Substitutions in an antibody Fv against a bacterial serine hydrolase family protein

Target, a bacterial serine hydrolase family protein: MYLTRRIFLIHGWGGSPKNDWFPWAKEELSKSGFDVIVPEMPETNHPKIGLWTNKLKMVVGKPKRDDIFVGHSVGCQAILRYLETISDNVDKVVLIAPWWYLTLDKNEEQSDADPWLKADVDFDKVKSKANKFIAVFSDDDLYVPLQENGEFFKEKINPEILVENKMGHFTESDGVNKIPFLTKLVKQSFN

Starting Fv, with heavy chain (HC) and light chain (LC) each numbered sequentially: VH: EVQLVQSGAEVKKPGESLRISCKGSGYTFTKYYIEWVRQMPGKGLEWMGDIKLLNSETTYSPSFQGHVTISADKSISTAYLQWSSLKASDTAMYYCARVDINEVSGPEYWGQGTLVTVSS VL: DIVMTQTPLSLPVTPGEPASISCKSSQSKTTIPVTFNHLTWYLQKPGQSPQLLIYWIDDRFSGVPDRFSGSGSGTDFTLKISRVEAEDVGVYYCQNSQLGPYTFGQGTKLEIK

Predicted starting complex, target first:
Amino acid sequence: MYLTRRIFLIHGWGGSPKNDWFPWAKEELSKSGFDVIVPEMPETNHPKIGLWTNKLKMVVGKPKRDDIFVGHSVGCQAILRYLETISDNVDKVVLIAPWWYLTLDKNEEQSDADPWLKADVDFDKVKSKANKFIAVFSDDDLYVPLQENGEFFKEKINPEILVENKMGHFTESDGVNKIPFLTKLVKQSFN
Amino acid sequence: EVQLVQSGAEVKKPGESLRISCKGSGYTFTKYYIEWVRQMPGKGLEWMGDIKLLNSETTYSPSFQGHVTISADKSISTAYLQWSSLKASDTAMYYCARVDINEVSGPEYWGQGTLVTVSS
Amino acid sequence: DIVMTQTPLSLPVTPGEPASISCKSSQSKTTIPVTFNHLTWYLQKPGQSPQLLIYWIDDRFSGVPDRFSGSGSGTDFTLKISRVEAEDVGVYYCQNSQLGPYTFGQGTKLEIK
């Protein structure tokens, strides 16, 4: 039986399927033979754990063992919190600029971030739900401190940690509209 | 056609100032970084620093911090490397190179080099 | 700073024969275990500017012949030329493109003997 593998691309805070590198990623990964799903996440300027987790449950339906997830920023947290809720396993999770510590310079942003920063996750359960975790940081991300977040994810889920340079927070405003290494990470066999 | 054209060779004395240039053409200048690389006579390559042309943010190697200044004039698609006070040890070939963070994330196209000779 | 150590520093090769250049990175000073994947290779032909050959350990840049290949992981990386041609002479550099400062290896001079 011929099966097309699914990739779910989950955008970040204030994002959409049409911003940053998501249009490029959808096109490029589709050319590679994947069924690429890029949902419009609800209330992107004021993201809520429950709304984002429920959206993922609806879009994914029954998780498949060969499903791949790629998240950006808060989208990474949404994926991890979604994985906590499922009984089936998936294949690979790529976390672009994941965080549990944020450096914010606006008080309004802090109040939206606090629920995500404070609500616990059973990381042992999450870790068991995927064959491979990869966390990608940039050395100049002003929002996601590399040291604190790298140590946190190392301890909690022990992903392969990659550090990019000059990519900021991986957004259009940082000059990022493609992530060429993503194709390589997604195709990479874990055997 | 992507090109980086550097200013001509310079002969200077210690203590003099100098600014050399790197003009990009054939692409949208502000979408990229420009890096500067030193090659001392008979030696290897040394990364000096770079400038993010989108916002003019600069980063320097610790070895060059405070000794050189990297800047740009976006209106003429030109990056600069500047010394306020040259030393004889600044005698070297200086290259600029373009970095595309959306493709290679490393120096992909290089200028022809600018030879700087500093001697009394 | 990460130190990149190339071996050999001089590599005489007979045309048509393979060549192999090693590049080893020093240990990172960070407390987190980072997978090193931004290793870049350049060729500087006599009297010319450097040119990009390989990025991300094993991806060939556009226009680079398929006789060039990169490999490696951890701290040990290799550039191979399956069949050396006269146009391949010059100095080969590896570069740490992952953690600033972005240091180069000391270079390997490839010559036809």

Every structure and outcome here was computed, and none has experimental confirmation.

Trial 1. HC D50→L, LC T31→I and LC W56→V versus the starting design, our first incumbent, gave the incumbent a large advantage in predicted binding. In CDR-H2, leucine still lay against the target's K166 but could not keep the aspartate's salt bridge. In CDR-L1, isoleucine traded hydrogen bonds to the target's Q147 and E151 for packing against E151. In CDR-L2, the tryptophan had covered the target's P180 and F181 and made a backbone hydrogen bond to K184, whereas valine made no lasting contact. Stripping that hydrophobic patch looked costly, though the three effects could not be separated.

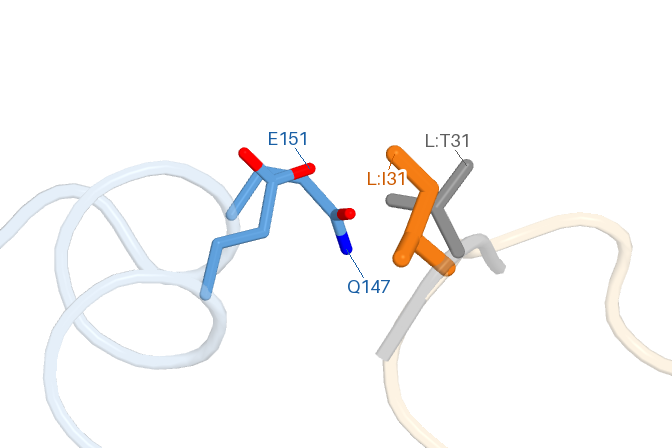
LC T31→I beside target Q147 and E151, with the old side chain gray, the new one orange and target residues blue. These views use one predicted model apiece and draw its polar contacts as dashes; the text goes by what most predictions agree on, which may be fewer bonds.

Trial 2. The way I saw it, HC E103→D, HC G106→A and LC T31→K together were a gain for predicted binding. The contacts did not explain why. The shorter aspartate in CDR-H3 gave up a salt bridge to the target's K178, and position 106 stayed clear of the target. LC K31 lost the threonine's hydrogen bonds and only brushed the target's Q147, E151 and K154, although a positive charge might suit the neighborhood of E151. All three were carried forward in the new incumbent.

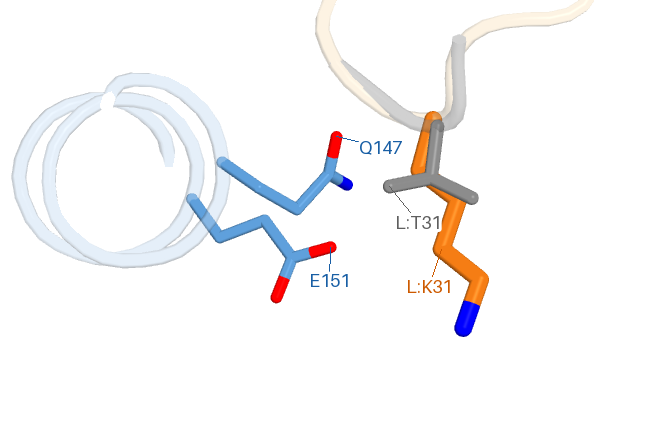
LC T31→K near target Q147 and E151.

Trial 3. What LC P33→F, LC V34→H and LC Y102→D did, basically, was reduce predicted binding. In CDR-L1, the proline had rested against the target's K154, while phenylalanine lay against G150, I161 and V163. Histidine gave up the valine's hold on V163, a nonpolar strand residue. In CDR-L3, the tyrosine had hydrogen-bonded to the target's D139 and leaned on N165, and aspartate did neither. Polar replacements for two packing residues may have been the trouble, and the incumbent stayed.

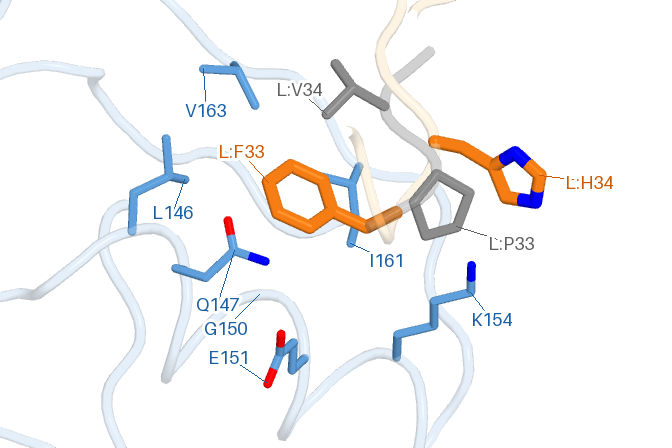
LC P33→F and V34→H with target G150, K154, I161 and V163.

Trial 4. With HC D50→Q, LC N37→R and LC Y102→A, the complex was predicted to hold about as tightly as the incumbent's. LC N37 had only skimmed the target's L162. The longer arginine lay against it, formed a salt bridge with E160 and hydrogen-bonded to Q188. Meanwhile, glutamine lost the salt bridge to the target's K166, and alanine lost the tyrosine's contacts. Gains and losses may have cancelled, or none may have mattered much. Nothing was kept.

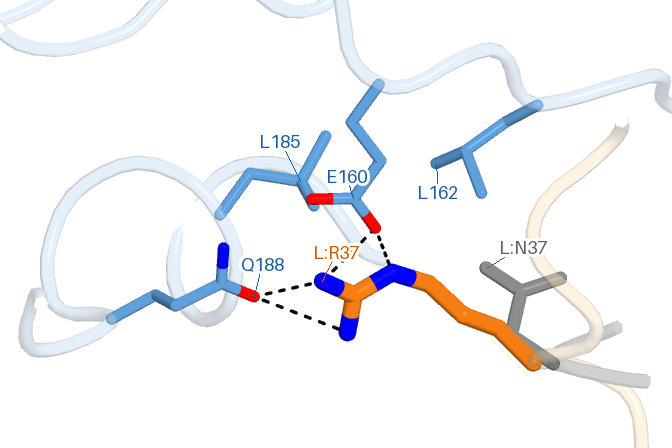
LC N37→R with target E160, L162 and Q188.

Trial 5. HC N102→W versus the incumbent went to the incumbent on predicted binding. This CDR-H3 asparagine had hydrogen-bonded to the backbone of the target's G175, N177 and K178. Tryptophan kept bonds to G175 and N177 and added packing against P180, but lost the backbone bonds at N177 and K178. LC W56 also lost its own contact with P180. I inferred that this target loop preferred a small amide, which can both donate and accept hydrogen bonds, to a bulky ring.

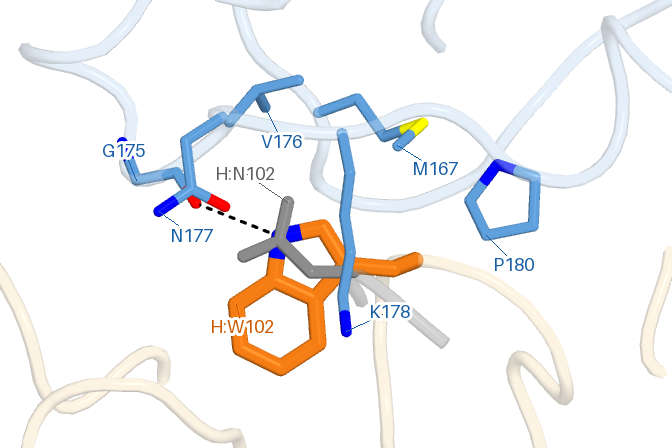
HC N102→W against target G175, N177, K178 and P180.

Trial 6. As I read it, HC Y33→F, HC E57→K and HC V99→S amounted to a non-event for predicted binding. Phenylalanine in CDR-H1 still lay against the target's K166, though without the tyrosine's hydrogen bond to its backbone. HC K57 just reached the target's D140, where glutamate had made no regular contact, and position 99 touched nothing consistently as either residue. The hydroxyl seemed dispensable, but the incumbent was retained.

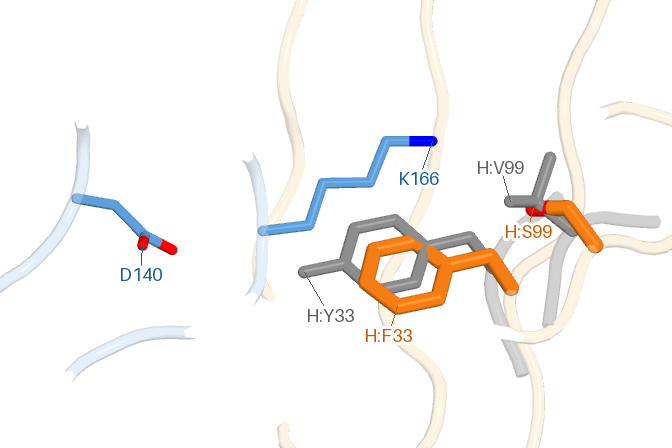
HC Y33→F and V99→S near target D140 and K166.

Trial 7. HC S105→N boosted predicted binding. The CDR-H3 serine had no stable partner on the target, whereas asparagine hydrogen-bonded to both the backbone and the side chain of the target's N165. The amide's extra reach probably made that pairing possible. The surroundings shifted too: HC E35 regained a salt bridge to the target's K166, while HC Y33 lost its backbone bond there and LC H38 lost its bond to the target's E164. This variant became the incumbent.

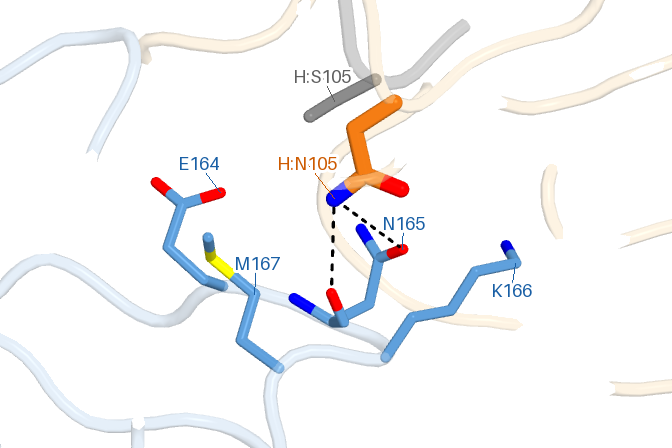
HC S105→N beside target N165 and K166.

Trial 8. The variant with HC Y33→F and LC I32→F was predicted to bind the target more tightly than the incumbent. HC position 33 lay against the target's K166 both before and after. In CDR-L1, isoleucine had contacted L146, G150 and E151 on a target helix, and phenylalanine extended that footprint to Q147, K154 and the strand residue I161. Glycine's lack of a side chain can leave room on a helix for a flat ring. That made LC F32 the likelier contributor, although it was not tested alone. Both substitutions were carried forward.

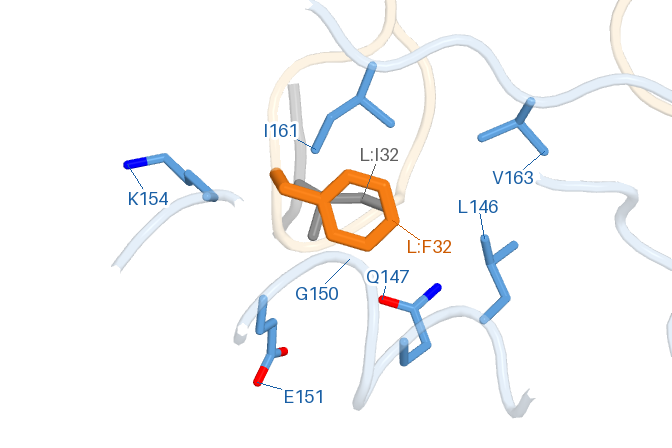
LC I32→F against target L146, Q147, G150, E151, K154 and I161.

Trial 9. Setting HC N105→S, LC F32→I and LC Y102→I against the incumbent left the predicted binding advantage with the incumbent. Serine forfeited the hydrogen bonds to the target's N165, and LC I32 no longer reached the target's E151 or K154. LC I102 only grazed N165, where tyrosine had both packed and hydrogen-bonded. The result fitted trials 7 and 8, without showing how the loss was shared.

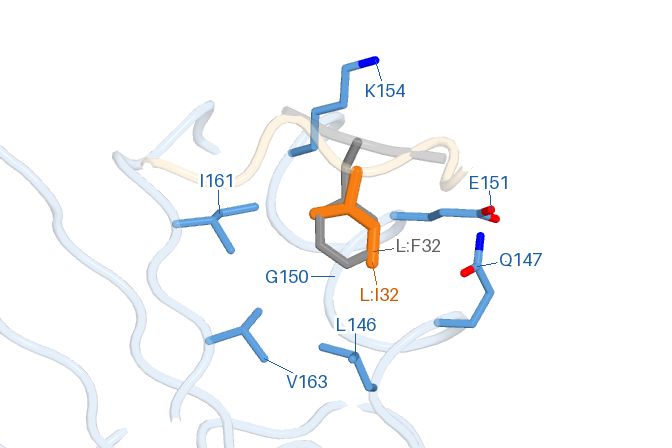
LC F32→I with target L146, G150, E151, K154 and I161.

Trial 10. To my eye, HC D50→S made no real difference to predicted binding, and it was not adopted. Serine scarcely reached the target's K166, so the aspartate's salt bridge disappeared, and LC Y102 lost its hydrogen bond to the target's N165. HC E35 still paired with K166, perhaps making a second carboxylate redundant. Loss of the HC D50 salt bridge alone therefore seemed an unlikely explanation for trial 1.

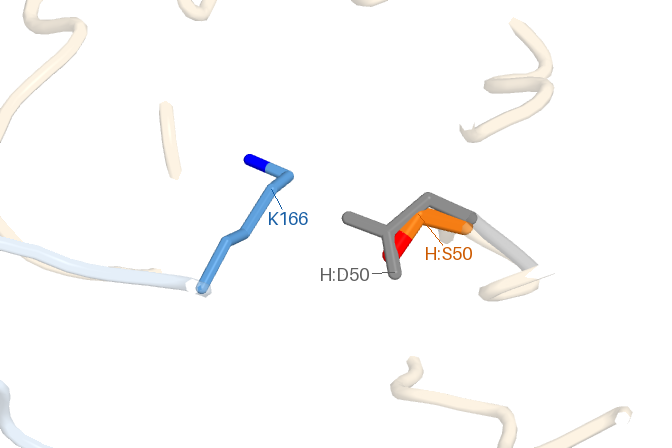
HC D50→S next to target K166.

Trial 11. The net effect of HC I101→P and HC N105→P was to reduce predicted binding. The isoleucine had nestled against the target's K166 and G175, while proline made only glancing contact with M167 and P180. The other proline lost the hydrogen bonds to the target's N165, and HC E35 lost its salt bridge. Proline cannot donate a hydrogen bond and restricts the backbone, so the pair may also have reshaped CDR-H3. Both were discarded.

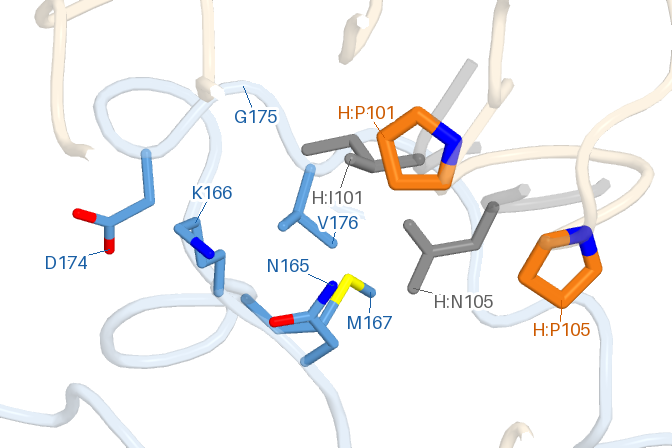
HC I101→P and N105→P near target N165, K166, M167 and G175.

Trial 12. The complex carrying LC P33→F, LC D59→T and LC L99→N was predicted to be about as tight as the incumbent's. Phenylalanine gave up the proline's contact with the target's K154 and only brushed I161, and threonine lost a salt bridge to the target's K184. In CDR-L3, asparagine exchanged the leucine's packing against V163 for hydrogen bonds to the target's D139 and the backbone of V163 and E164. Those bonds may have offset the losses, but the incumbent stood.

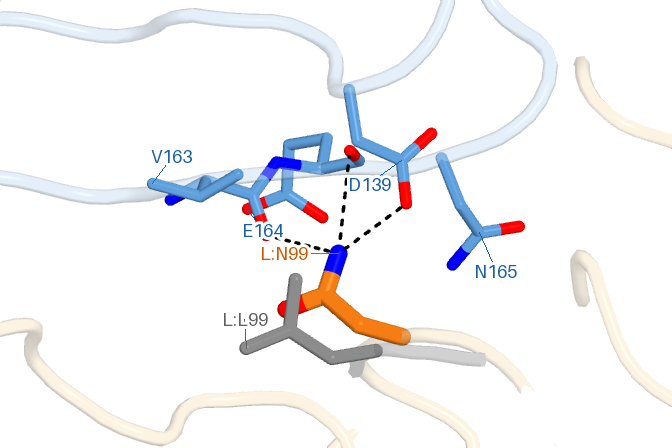
LC L99→N with target D139, V163 and E164.

Trial 13. HC L54→A versus the incumbent was a tie in predicted binding. The CDR-H2 leucine had only skimmed the target's S173, D174 and G175, and alanine fell short of them. A hydrophobic side chain at that polar rim apparently contributed little. The incumbent kept its leucine.

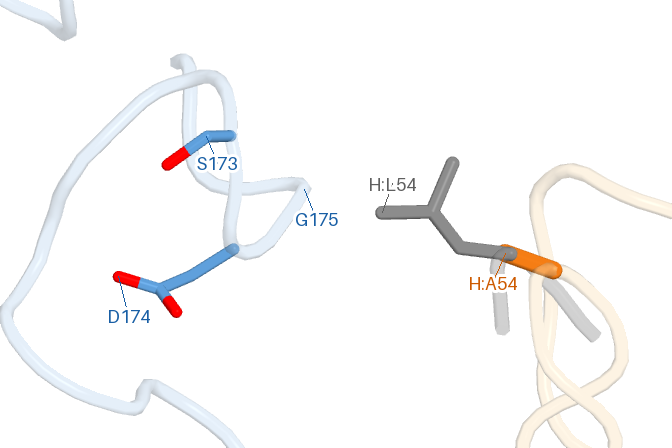
HC L54→A near target S173, D174 and G175.

Trial 14. In my view, LC L99→F was neutral for predicted binding. Phenylalanine sat against the target's V163 as leucine had, and LC V34 picked up contacts with the target's I161 and L162. The larger side chain apparently fitted without adding anything useful, and it was not kept.

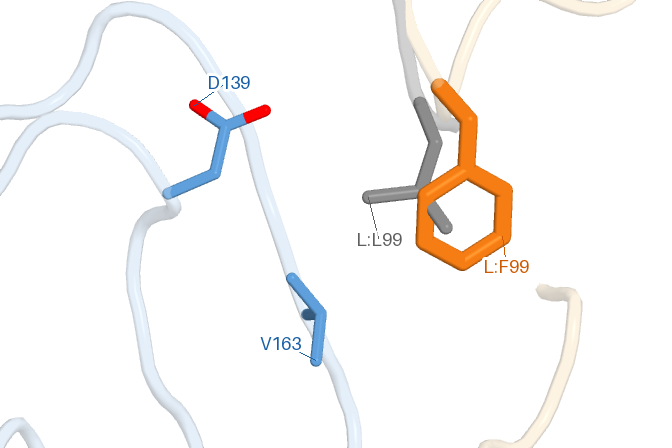
LC L99→F with target D139 and V163.

The best design was the incumbent from trial 8, carrying HC Y33→F, E103→D, S105→N and G106→A with LC T31→K and I32→F. It had a confidently modelled interface and was predicted to bind far better than the starting design.

Final sequence: VH: EVQLVQSGAEVKKPGESLRISCKGSGYTFTKYFIEWVRQMPGKGLEWMGDIKLLNSETTYSPSFQGHVTISADKSISTAYLQWSSLKASDTAMYYCARVDINDVNAPEYWGQGTLVTVSS VL: DIVMTQTPLSLPVTPGEPASISCKSSQSKTKFPVTFNHLTWYLQKPGQSPQLLIYWIDDRFSGVPDRFSGSGSGTDFTLKISRVEAEDVGVYYCQNSQLGPYTFGQGTKLEIK

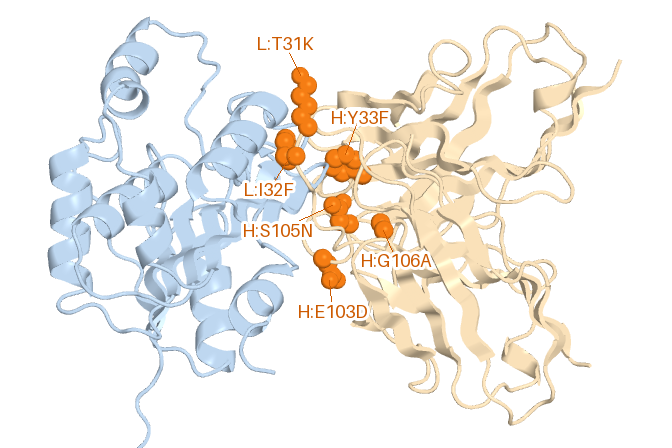
The final complex, with the target pale blue, the binder pale orange and side chains that differ from the start as orange spheres.

For this target, the predictions favored small amides in CDR-H3: HC N102 against the G175–K178 backbone and HC N105 against N165. They also favored designs with aromatic cover, from LC F32 over the helix around the target's G150 and LC W56 over P180 and F181, though neither was tested alone. The best design surrounded the target's K166 with HC F33, I101 and the acidic E35, and held the E160–E164 strand through LC V34 and the backbone of LC T35. HC D50, HC L54 and LC L99 tolerated the single substitutions tried, and extra salt bridges or contacts did not guarantee a gain. The predictions argued against tryptophan at HC 102 and paired prolines at HC 101 and 105, and, less directly, against shrinking LC W56 or making both LC V34 and Y102 more polar.